User: The target is a type II toxin-antitoxin system RelE/ParE family toxin from Verrucomicrobiota: MIRVLLSERIKKTAGKLPPDVREKASQAIADVGPAFGDPHQHRGLGLRKLARRSYEVRVHLQWRVVFIYDGKTLIAYDVMNHDEVLLWLRGQRK

The starting binder is this antibody Fv: VH: EVQLVESGGGLIQPGGSLRLSCAASGFTISSYYMSWVRQAPGKGLEWVSVIYKDGNTYYADSVKGRFTISRDNSKNTLYLQMSSLRAEDTAVYYCARKGGNKLDYWGQGTMVTVSS VL: DIQMTQSPFTLSASVGDRVTITCRASQSISWLLNWYQQKPGKAPKLLIYAANYLYSGVPSRFSGSESGTDFTLTISSLQPEDFATYYCQQSLTYDRTFGQGTKVEIK

Modelled complex:
């Protein structure tokens, strides 16, 4: 099974989220690890690739959990809305 | 009113097989992740298995290859097929519903005793 | 594998006492921890989720807190119905590891 870690950033964000969004984000974090790397199971969980090492799971209409994969560990990086994901991806190109 | 009722426990010899059932009411079983959790006499809680809403299944290492979680959506019922049973599988088996990231409803449990 | 270590294993207390139970995770799990109560012969019941949120119907004398990898369940004034065994459970990974339990007994 792939190792899952929490970023310091997501720990801070979690305290500011609406409770229902936090709970759905928590579920996504727990669900993704055993399925990671299997395209069949990715579809069932709504896990989508954003860039070479970045993935998201949609947990609400506007909210996503963003993951970073370093080749060994899946890091639950942050919870972002759609616009924040787009801005973050632009910053990642640099 | 959410209810979970387990059945199918009993006394079985080592190497035997047994199927546990968990009848769900007050919710649609396929809309939730469902789990089995067991408790050996006088011991703590041990997670056994989960079935995801999409049908993917996962198991504790101690039961992998011997136990199969499944469901029948038309009967709103969860199952645990146990085979190659061992003395250390002796426990009360609970089914539980996963609401969000927590086990919010539990059945009363059914006792499985594996003994010569 | 994430191990959850509870302390104490057994705790003797009187009605009205402030009771604190500790759970330590083998890695950082932040808010991803639940607490359950189990009375003899009964199924577990959810008390607290996301480290410090009370589940519906749980009395306000129960509270949870987090400090790094250390989590506490506090009962501010122990009532007769609170004599039970309490379990923490990590919810970061699918394999939902439980602590070994803390039995709260009447003194």
């Amino acid at each position: 099974m792939i190792r899952v870690l929490l970023s310091e950033r997501i720990k801070k964000t979690a305290g500011k989220l609406p409770p229902d969004v936090r709970e759905k984000a928590s579920q996504a974090i727990a669900d993704v690890g055993p399925a990671f790397g299997d395209p069949h199971q990715h579809r069932g969980l709504g896990l989508r690739k954003l860039a070479r090492r970045s993935y998201e799971v949609r947990v609400h209409l506007q909210w996503r959990v963003v993951f970073i994969y370093d080749g060994k560990t899946l890091i639950a990086y942050d919870v972002m809305n759609h616009d924040e994901v787009l801005l973050w991806l632009r910053g990642q190109r640099k | 009113e959410v209810q979970l009722v387990e059945s199918g426990g009993g006394l079985i010899q080592p190497g035997g097989s047994l199927r546990l059932s968990c009848a769900a009411s007050g919710f649609t079983i396929s809309s939730y992740y469902m789990s089995w959790v067991r408790q050996a006499p006088g011991k703590g809680l041990e997670w056994v298995s989960v079935i995801y809403k999409d049908g993917n299944t996962y198991y504790a290492d101690s039961v992998k290859g011997r136990f199969t979680i499944s469901r029948d959506n038309s009967k709103n019922t969860l199952y645990l097929q146990m085979s190659s049973l061992r003395a250390e599988d002796t426990a009360v088996y609970y089914c539980a519903r996963k609401g969000g990231n927590k086990l919010d409803y539990w059945g009363q449990g059914t006792m499985v005793t594996v003994s010569s | 594998d994430i191990q959850m270590t509870q302390s104490p294993f057994t705790l003797s207390a009187s009605v009205g006492d402030r009771v604190t139970i500790t759970c330590r995770a083998s890695q950082s799990i932040s808010w991803l921890l639940n607490w359950y109560q189990q009375k003899p012969g009964k199924a577990p019941k959810l008390l607290i989720y996301a480290a410090n949120y009370l589940y519906s119907g749980v009395p306000s004398r129960f509270s949870g807190s987090e400090s790094g990898t250390d989590f506490t369940l506090t009962i501010s004034s122990l009532q007769p119905e609170d004599f039970a065994t309490y379990y923490c459970q990590q919810s970061l990974t699918y394999d939902r590891t439980f602590g070994q339990g803390t039995k709260v007994e009447i003194k």

Where do they meet?

Model: The site is largely helical, including target Lys11, Glu23, Ser26, Gln27 and Asp31, with a strand contributing Val4 to Leu6. Numbering is sequential along each chain, without an antibody scheme. None of these binders has been made or assayed, so structures and outcomes alike are predictions.

User: What does light-chain L92F do?

Model: Leu92, in CDR-L3, rests against target Leu6. The variant comes out behind the starting design in the prediction. Phe92 reaches target Val4, Leu5, Leu6 and Ile29, while heavy-chain Tyr52 loses target Leu45. The ring may shift the binder as it makes room for itself, so broader contact need not mean a better fit.

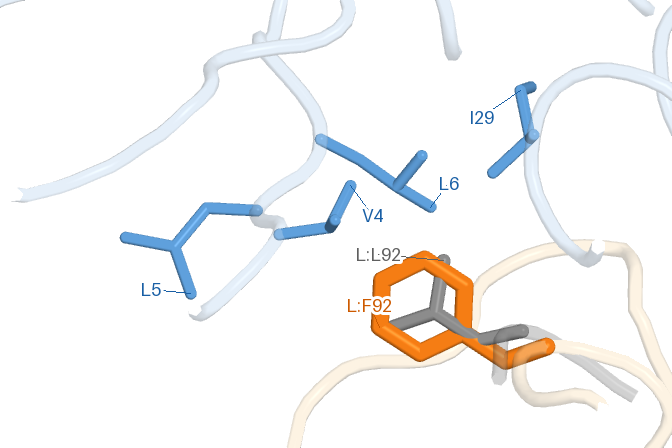
Light-chain L92F is shown by target Val4, Leu5, Leu6 and Ile29, with the old side chain gray, the new orange and target residues blue. In every panel, a dashed line is a polar contact in that particular model; the description keeps to bonds found in a majority of the models.

User: And light-chain Y49Q?

Model: Tyr49, a framework residue, lies against target Glu23. This variant is inferior by the score. Gln49 only grazes Glu23, suggesting that a flat ring supports the glutamate's carbon stem better than a flexible amide side chain does.

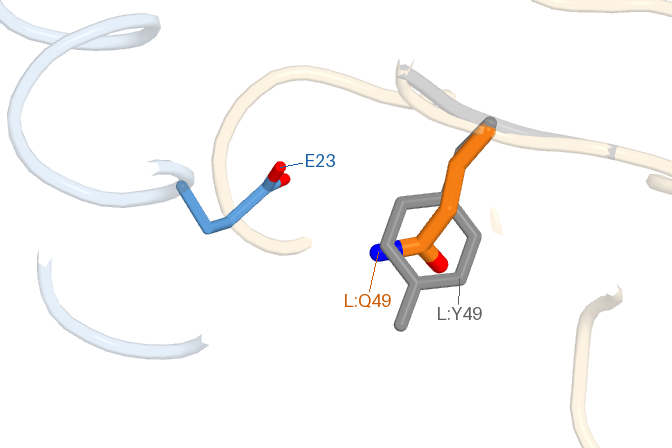
Light-chain Y49Q is shown beside target Glu23.

User: What about heavy-chain G100L?

Model: Gly100, in CDR-H3, just brushes target Glu23 and Gln27. The variant comes out ahead in the prediction and becomes the running best. Leu100 presses against Glu23, although heavy-chain Asn101 loses its backbone hydrogen bond to that residue. Leucine probably covers surface that glycine leaves open.

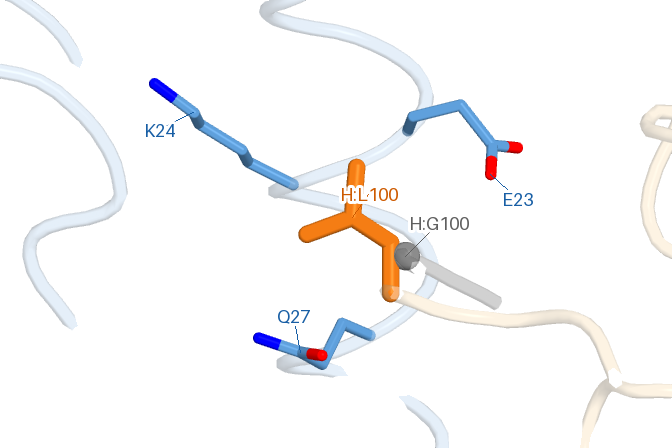
Heavy-chain G100L appears with target Glu23, Lys24 and Gln27.

User: With G100L carried forward, how does heavy-chain N56S fare?

Model: Asn56, in CDR-H2, touches target Gln41. The variant is about level with the running best and is not kept. Ser56 makes no lasting contact, so the asparagine's contact seems dispensable.

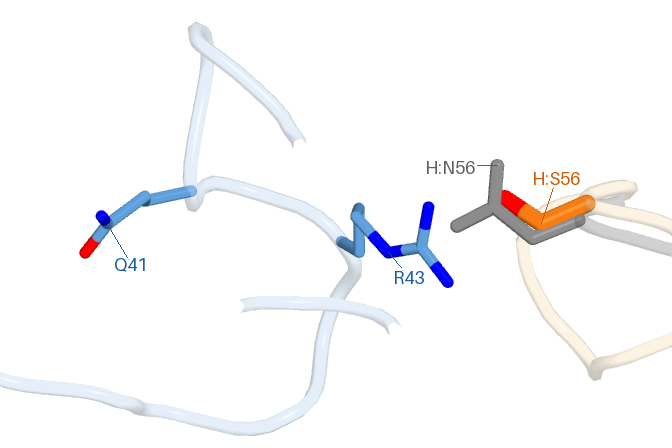
Heavy-chain N56S appears with target Gln41 and Arg43.

User: What does light-chain L92F do in this background?

Model: Leu92 now touches target Val4 and Leu6. By the score, the variant is inferior. Phe92 again adds target Leu5 and Ile29. Heavy-chain Leu100 reaches target Lys24, and heavy-chain Asn101 regains its bond to target Glu23. These gains do not explain the result, though the ring may be too bulky.

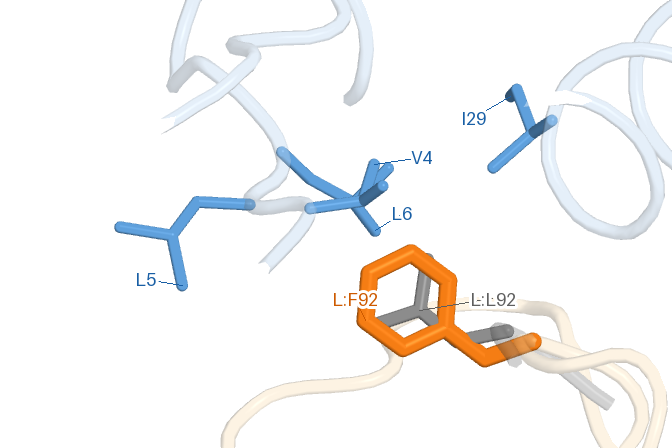
Light-chain L92F is drawn with target Val4, Leu5, Leu6 and Ile29.

User: How about heavy-chain G99D with light-chain L32F?

Model: Gly99, in CDR-H3, has no stable target contact, while Leu32, in CDR-L1, sits against target Leu6 and Ser26. The pair comes out behind in the prediction. Asp99 finds no partner. Phe32 adds target Ile29, but light-chain Trp31 loses that residue and light-chain Ser30 loses target Lys11. The ring may crowd its neighbors, though either replacement could be responsible.

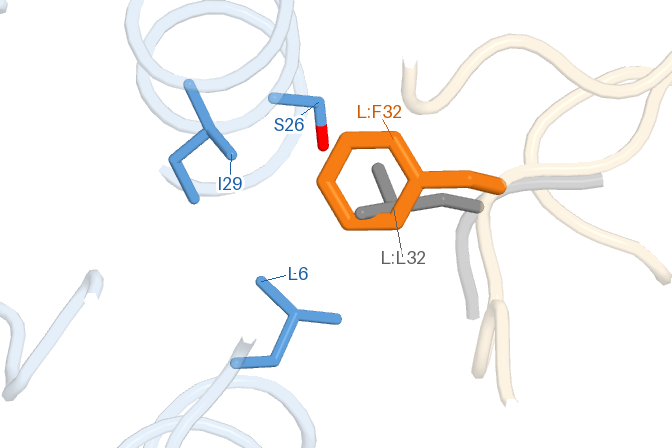
Light-chain L32F is shown with target Leu6, Ser26 and Ile29.

User: And heavy-chain D54L with light-chain N52R?

Model: Asp54, in CDR-H2, skims target Gln41, Gly44 and Leu45, and Asn52, in CDR-L2, has no regular contact. The prediction is essentially unchanged, so neither replacement is kept. Leu54 settles on target Gly44, Arg52 stays unengaged, and light-chain Tyr53 loses target Pro19. Both replaced positions look peripheral.

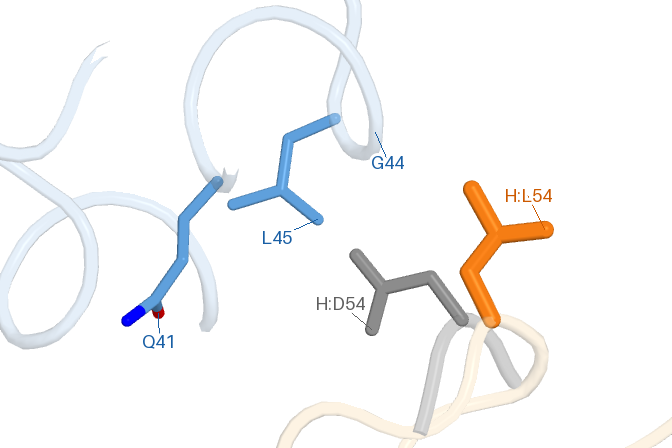
Heavy-chain D54L appears with target Gln41, Gly44 and Leu45.

User: What happens with heavy-chain N101L?

Model: Asn101, in CDR-H3, lies against target Ser26 and Gln27. The variant comes out far behind in the prediction. No reliable pose emerges, so its contacts are unknown, but this polar stretch of helix plausibly suits an amide better than a hydrocarbon.

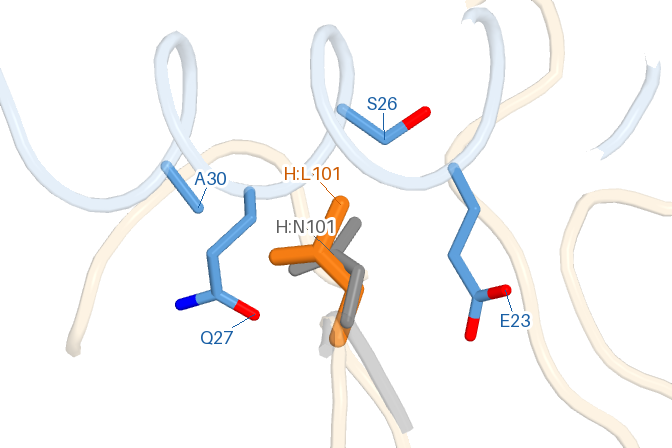
Heavy-chain N101L is drawn with target Glu23, Ser26, Gln27 and Ala30.

User: What about heavy-chain K102E with light-chain S28R?

Model: Lys102, in CDR-H3, forms a salt bridge with target Glu23, and Ser28, in CDR-L1, hydrogen-bonds to target Lys11. This variant is far inferior by the score, and its placement is uncertain. Each replacement puts a charge near a like charge on the target, so repulsion at either site is plausible.

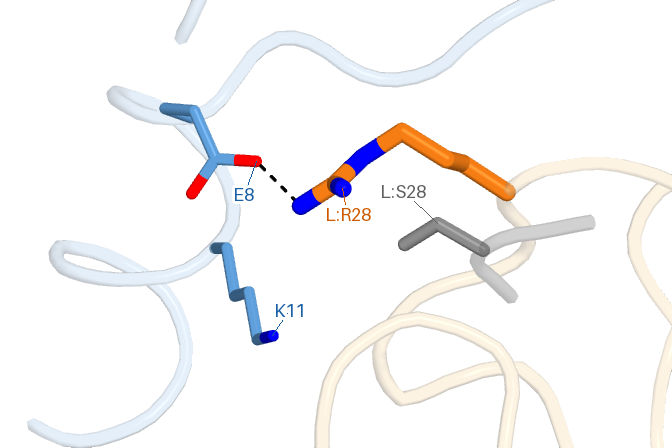
Light-chain S28R is shown with target Glu8 and Lys11.

User: How do heavy-chain D54W and K98S fare together?

Model: Asp54 skims the target around Gly44, while Lys98, in CDR-H3, forms a salt bridge with target Asp31. The variant roughly ties with the running best, which stays. Trp54 covers target Gly44 and Leu45, and Ser98 loses the bridge. Target Gln27 gains contact with heavy-chain Tyr33 and a hydrogen bond from the backbone of heavy-chain Asn101, while light-chain Tyr53 loses target Pro19. Gains may offset losses, or the bridge may matter little.

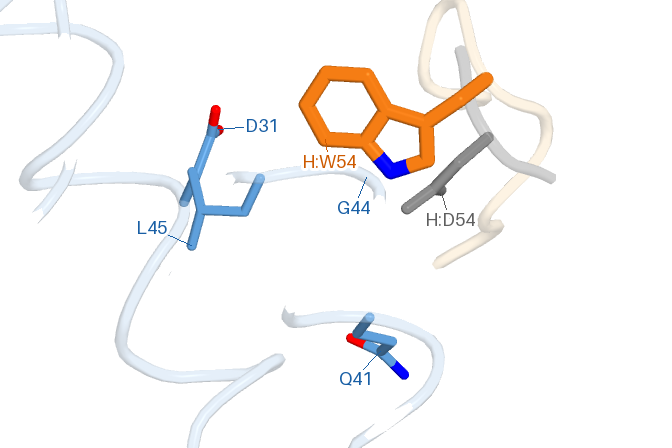
Heavy-chain D54W appears with target Asp31, Gln41, Gly44 and Leu45.

User: And light-chain L92W?

Model: Leu92 rests on target Val4 and Leu6. In the prediction, this variant comes out far behind, with no dependable pose. Together with the phenylalanine results, that suggests limited room beside the target's strand: the larger the ring, the greater the cost.

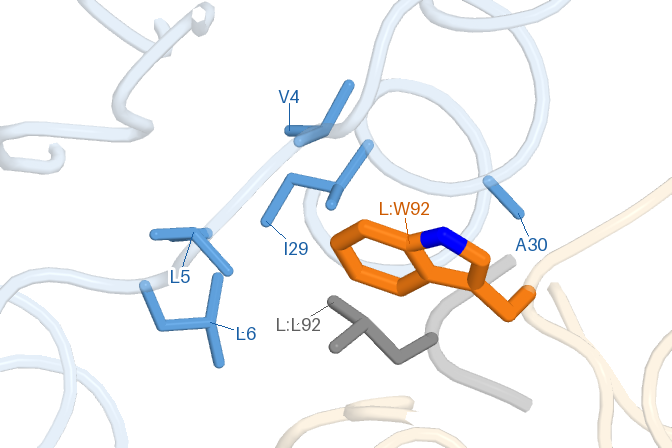
Light-chain L92W is drawn with target Val4, Leu5, Leu6, Ile29 and Ala30.

User: What of heavy-chain Y33F with light-chain S30D?

Model: Tyr33, in CDR-H1, touches and hydrogen-bonds to target Asp31, and Ser30, in CDR-L1, touches target Lys11. By the score, the pair is greatly inferior, and it cannot be placed with confidence. Phenylalanine lacks the hydroxyl for that bond, and aspartate may be costly to bury even near a lysine. The two effects cannot be separated.

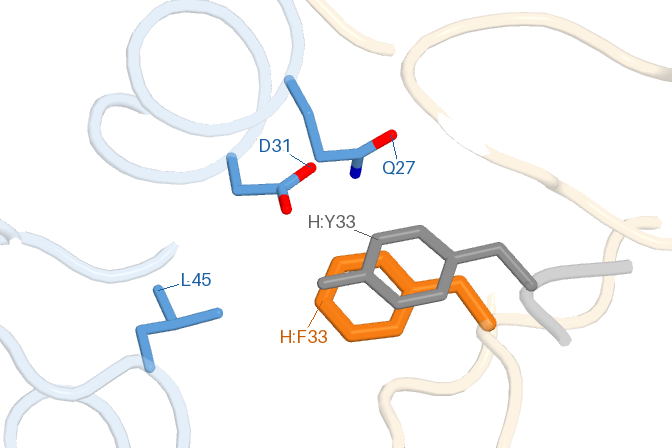
Heavy-chain Y33F is shown with target Gln27, Asp31 and Leu45.

User: What does heavy-chain L100I do?

Model: Leu100 leans on target Glu23. The variant comes out far behind in the prediction. Ile100 touches target Glu23 and Lys24, but heavy-chain Lys102 loses its salt bridge to Glu23. Isoleucine branches closer to the backbone and may reshape the loop, so hydrophobicity alone seems insufficient here.

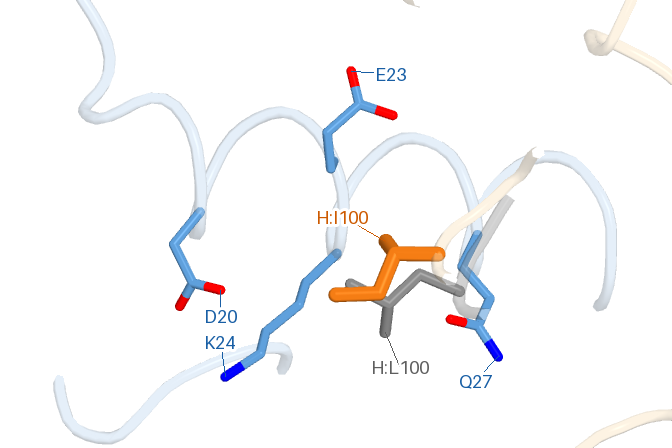
Heavy-chain L100I appears with target Asp20, Glu23, Lys24 and Gln27.

User: How about heavy-chain Y52F with light-chain L92D?

Model: Tyr52, in CDR-H2, touches target Asp31 and Leu45 and hydrogen-bonds to the Asp31 backbone. Leu92 covers target Val4 and Leu6. The variant is far inferior by the score and has no trustworthy pose. The cause could be the missing hydroxyl, a charge facing a hydrophobic patch, or both.

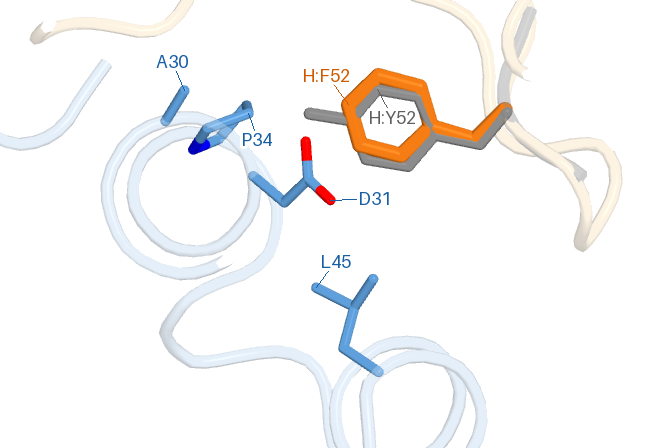
Heavy-chain Y52F is overlaid on the earlier design's pose, with target Ala30, Asp31, Pro34 and Leu45.

User: And light-chain T93H?

Model: Thr93, in CDR-L3, hardly reaches target Ala30. The variant comes out about even in the prediction and is not carried forward. His93 hydrogen-bonds to the backbone of target Val4, and light-chain Gln27 gains a bond to target Arg3. These may simply replace bonds to water, with little net benefit.

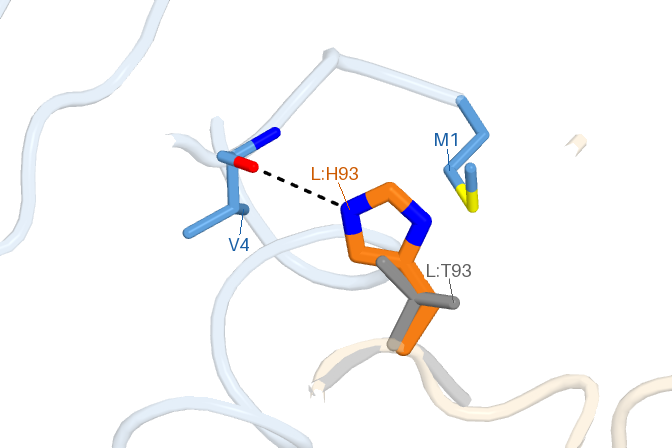
Light-chain T93H is drawn with target Met1 and Val4.

User: What about heavy-chain N56S with light-chain D95W?

Model: Asn56 touches target Gln41, and Asp95, in CDR-L3, grazes target Met1. The pair is superior by the score, and both replacements join G100L in the running best. Ser56 only brushes Gln41, while Trp95 takes over the Met1 contact from light-chain Tyr94. The backbone of heavy-chain Leu100 gains a hydrogen bond to target Gln27, and light-chain Thr93 meets target Val4. Since N56S alone changes little, D95W probably supplies the gain, its broad ring suiting methionine's nonpolar side chain.

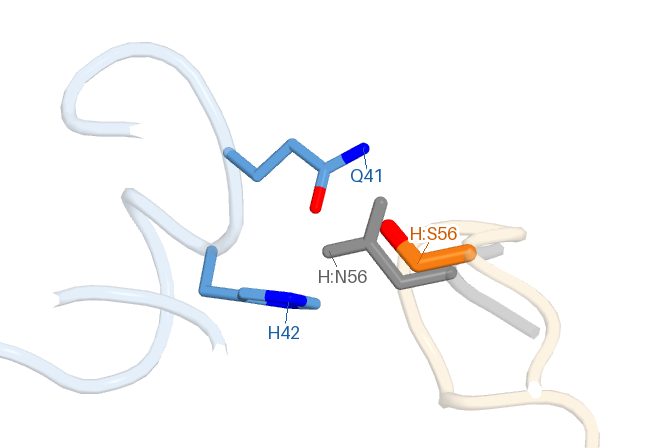
Heavy-chain N56S is shown with target Gln41 and His42.

User: How does heavy-chain D54N with light-chain L32H compare?

Model: Asp54 now skims target Arg43, and Leu32 rests on target Leu6 and Ser26. The variant comes out far behind in the prediction. Asn54 hydrogen-bonds to target Gln41, and His32 keeps leucine's contacts while bonding to Ser26. However, hydrogen bonds vanish between heavy-chain Tyr52 and target Asp31, light-chain Gln27 and target Val4, and light-chain Tyr53 and target Arg22. Such scattered losses suggest that one or both replacements shift the whole interface.

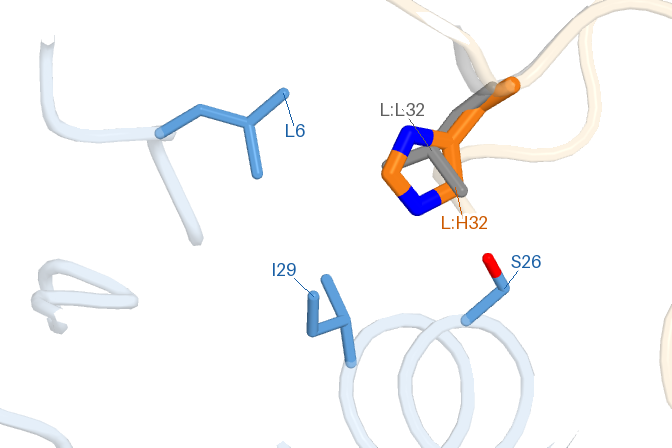
Light-chain L32H appears with target Leu6, Ser26 and Ile29.

User: And heavy-chain L100G with light-chain L32R?

Model: Leu100 touches target Glu23 and bonds through its backbone to target Gln27, while Leu32 contacts target Leu6 and Ser26. By the score, the variant is far inferior, with no reliable pose. Glycine undoes an earlier gain, and arginine probably fits poorly beside nonpolar Leu6, though their shares are unknown.

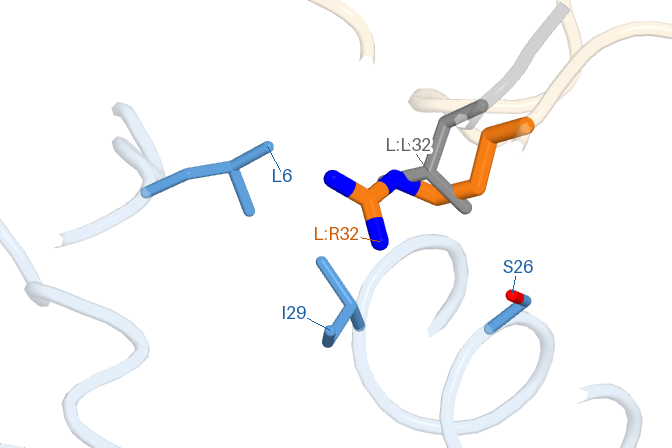
Light-chain L32R is drawn with target Leu6, Ser26 and Ile29.

User: Which design is best overall?

Model: The one carrying heavy-chain N56S and G100L with light-chain D95W comes out far ahead of the start in the prediction, with a confidently modelled interface. Its sequence is: VH: EVQLVESGGGLIQPGGSLRLSCAASGFTISSYYMSWVRQAPGKGLEWVSVIYKDGSTYYADSVKGRFTISRDNSKNTLYLQMSSLRAEDTAVYYCARKGLNKLDYWGQGTMVTVSS VL: DIQMTQSPFTLSASVGDRVTITCRASQSISWLLNWYQQKPGKAPKLLIYAANYLYSGVPSRFSGSESGTDFTLTISSLQPEDFATYYCQQSLTYWRTFGQGTKVEIK

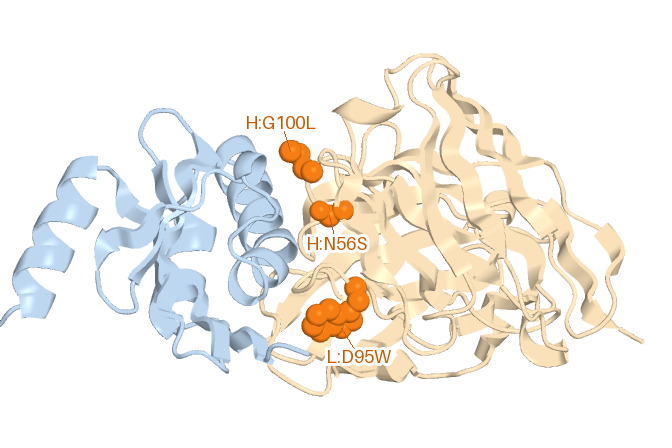
The whole complex shows the target in pale blue, the binder in pale orange and side chains that differ from the start as orange spheres.

User: What does this target want from a binder?

Model: The predictions favor leucine at heavy-chain 100 and tyrosine at light-chain 49 around target Glu23, apparently helped by the salt bridge from heavy-chain Lys102. Polar heavy-chain Asn101 suits target Ser26 and Gln27. Near the target's amino terminus, they favor leucine at light-chain 92 and probably tryptophan at light-chain 95.

Light-chain Leu32 and the hydroxyls of heavy-chain Tyr33 and Tyr52, which bond to target Asp31, also look worth keeping, though that evidence comes only from paired replacements. Light-chain Trp31 and Tyr53 cover the helical face but are never varied. Heavy-chain 54 and 56 appear more tolerant.

The predictions disfavor aromatic bulk at light-chain 92, isoleucine at heavy-chain 100, leucine at heavy-chain 101 and, less certainly, like charges facing each other or charges beside target Leu6. Added contacts alone do not ensure better predicted binding; the side chain's shape seems to matter as much as its reach.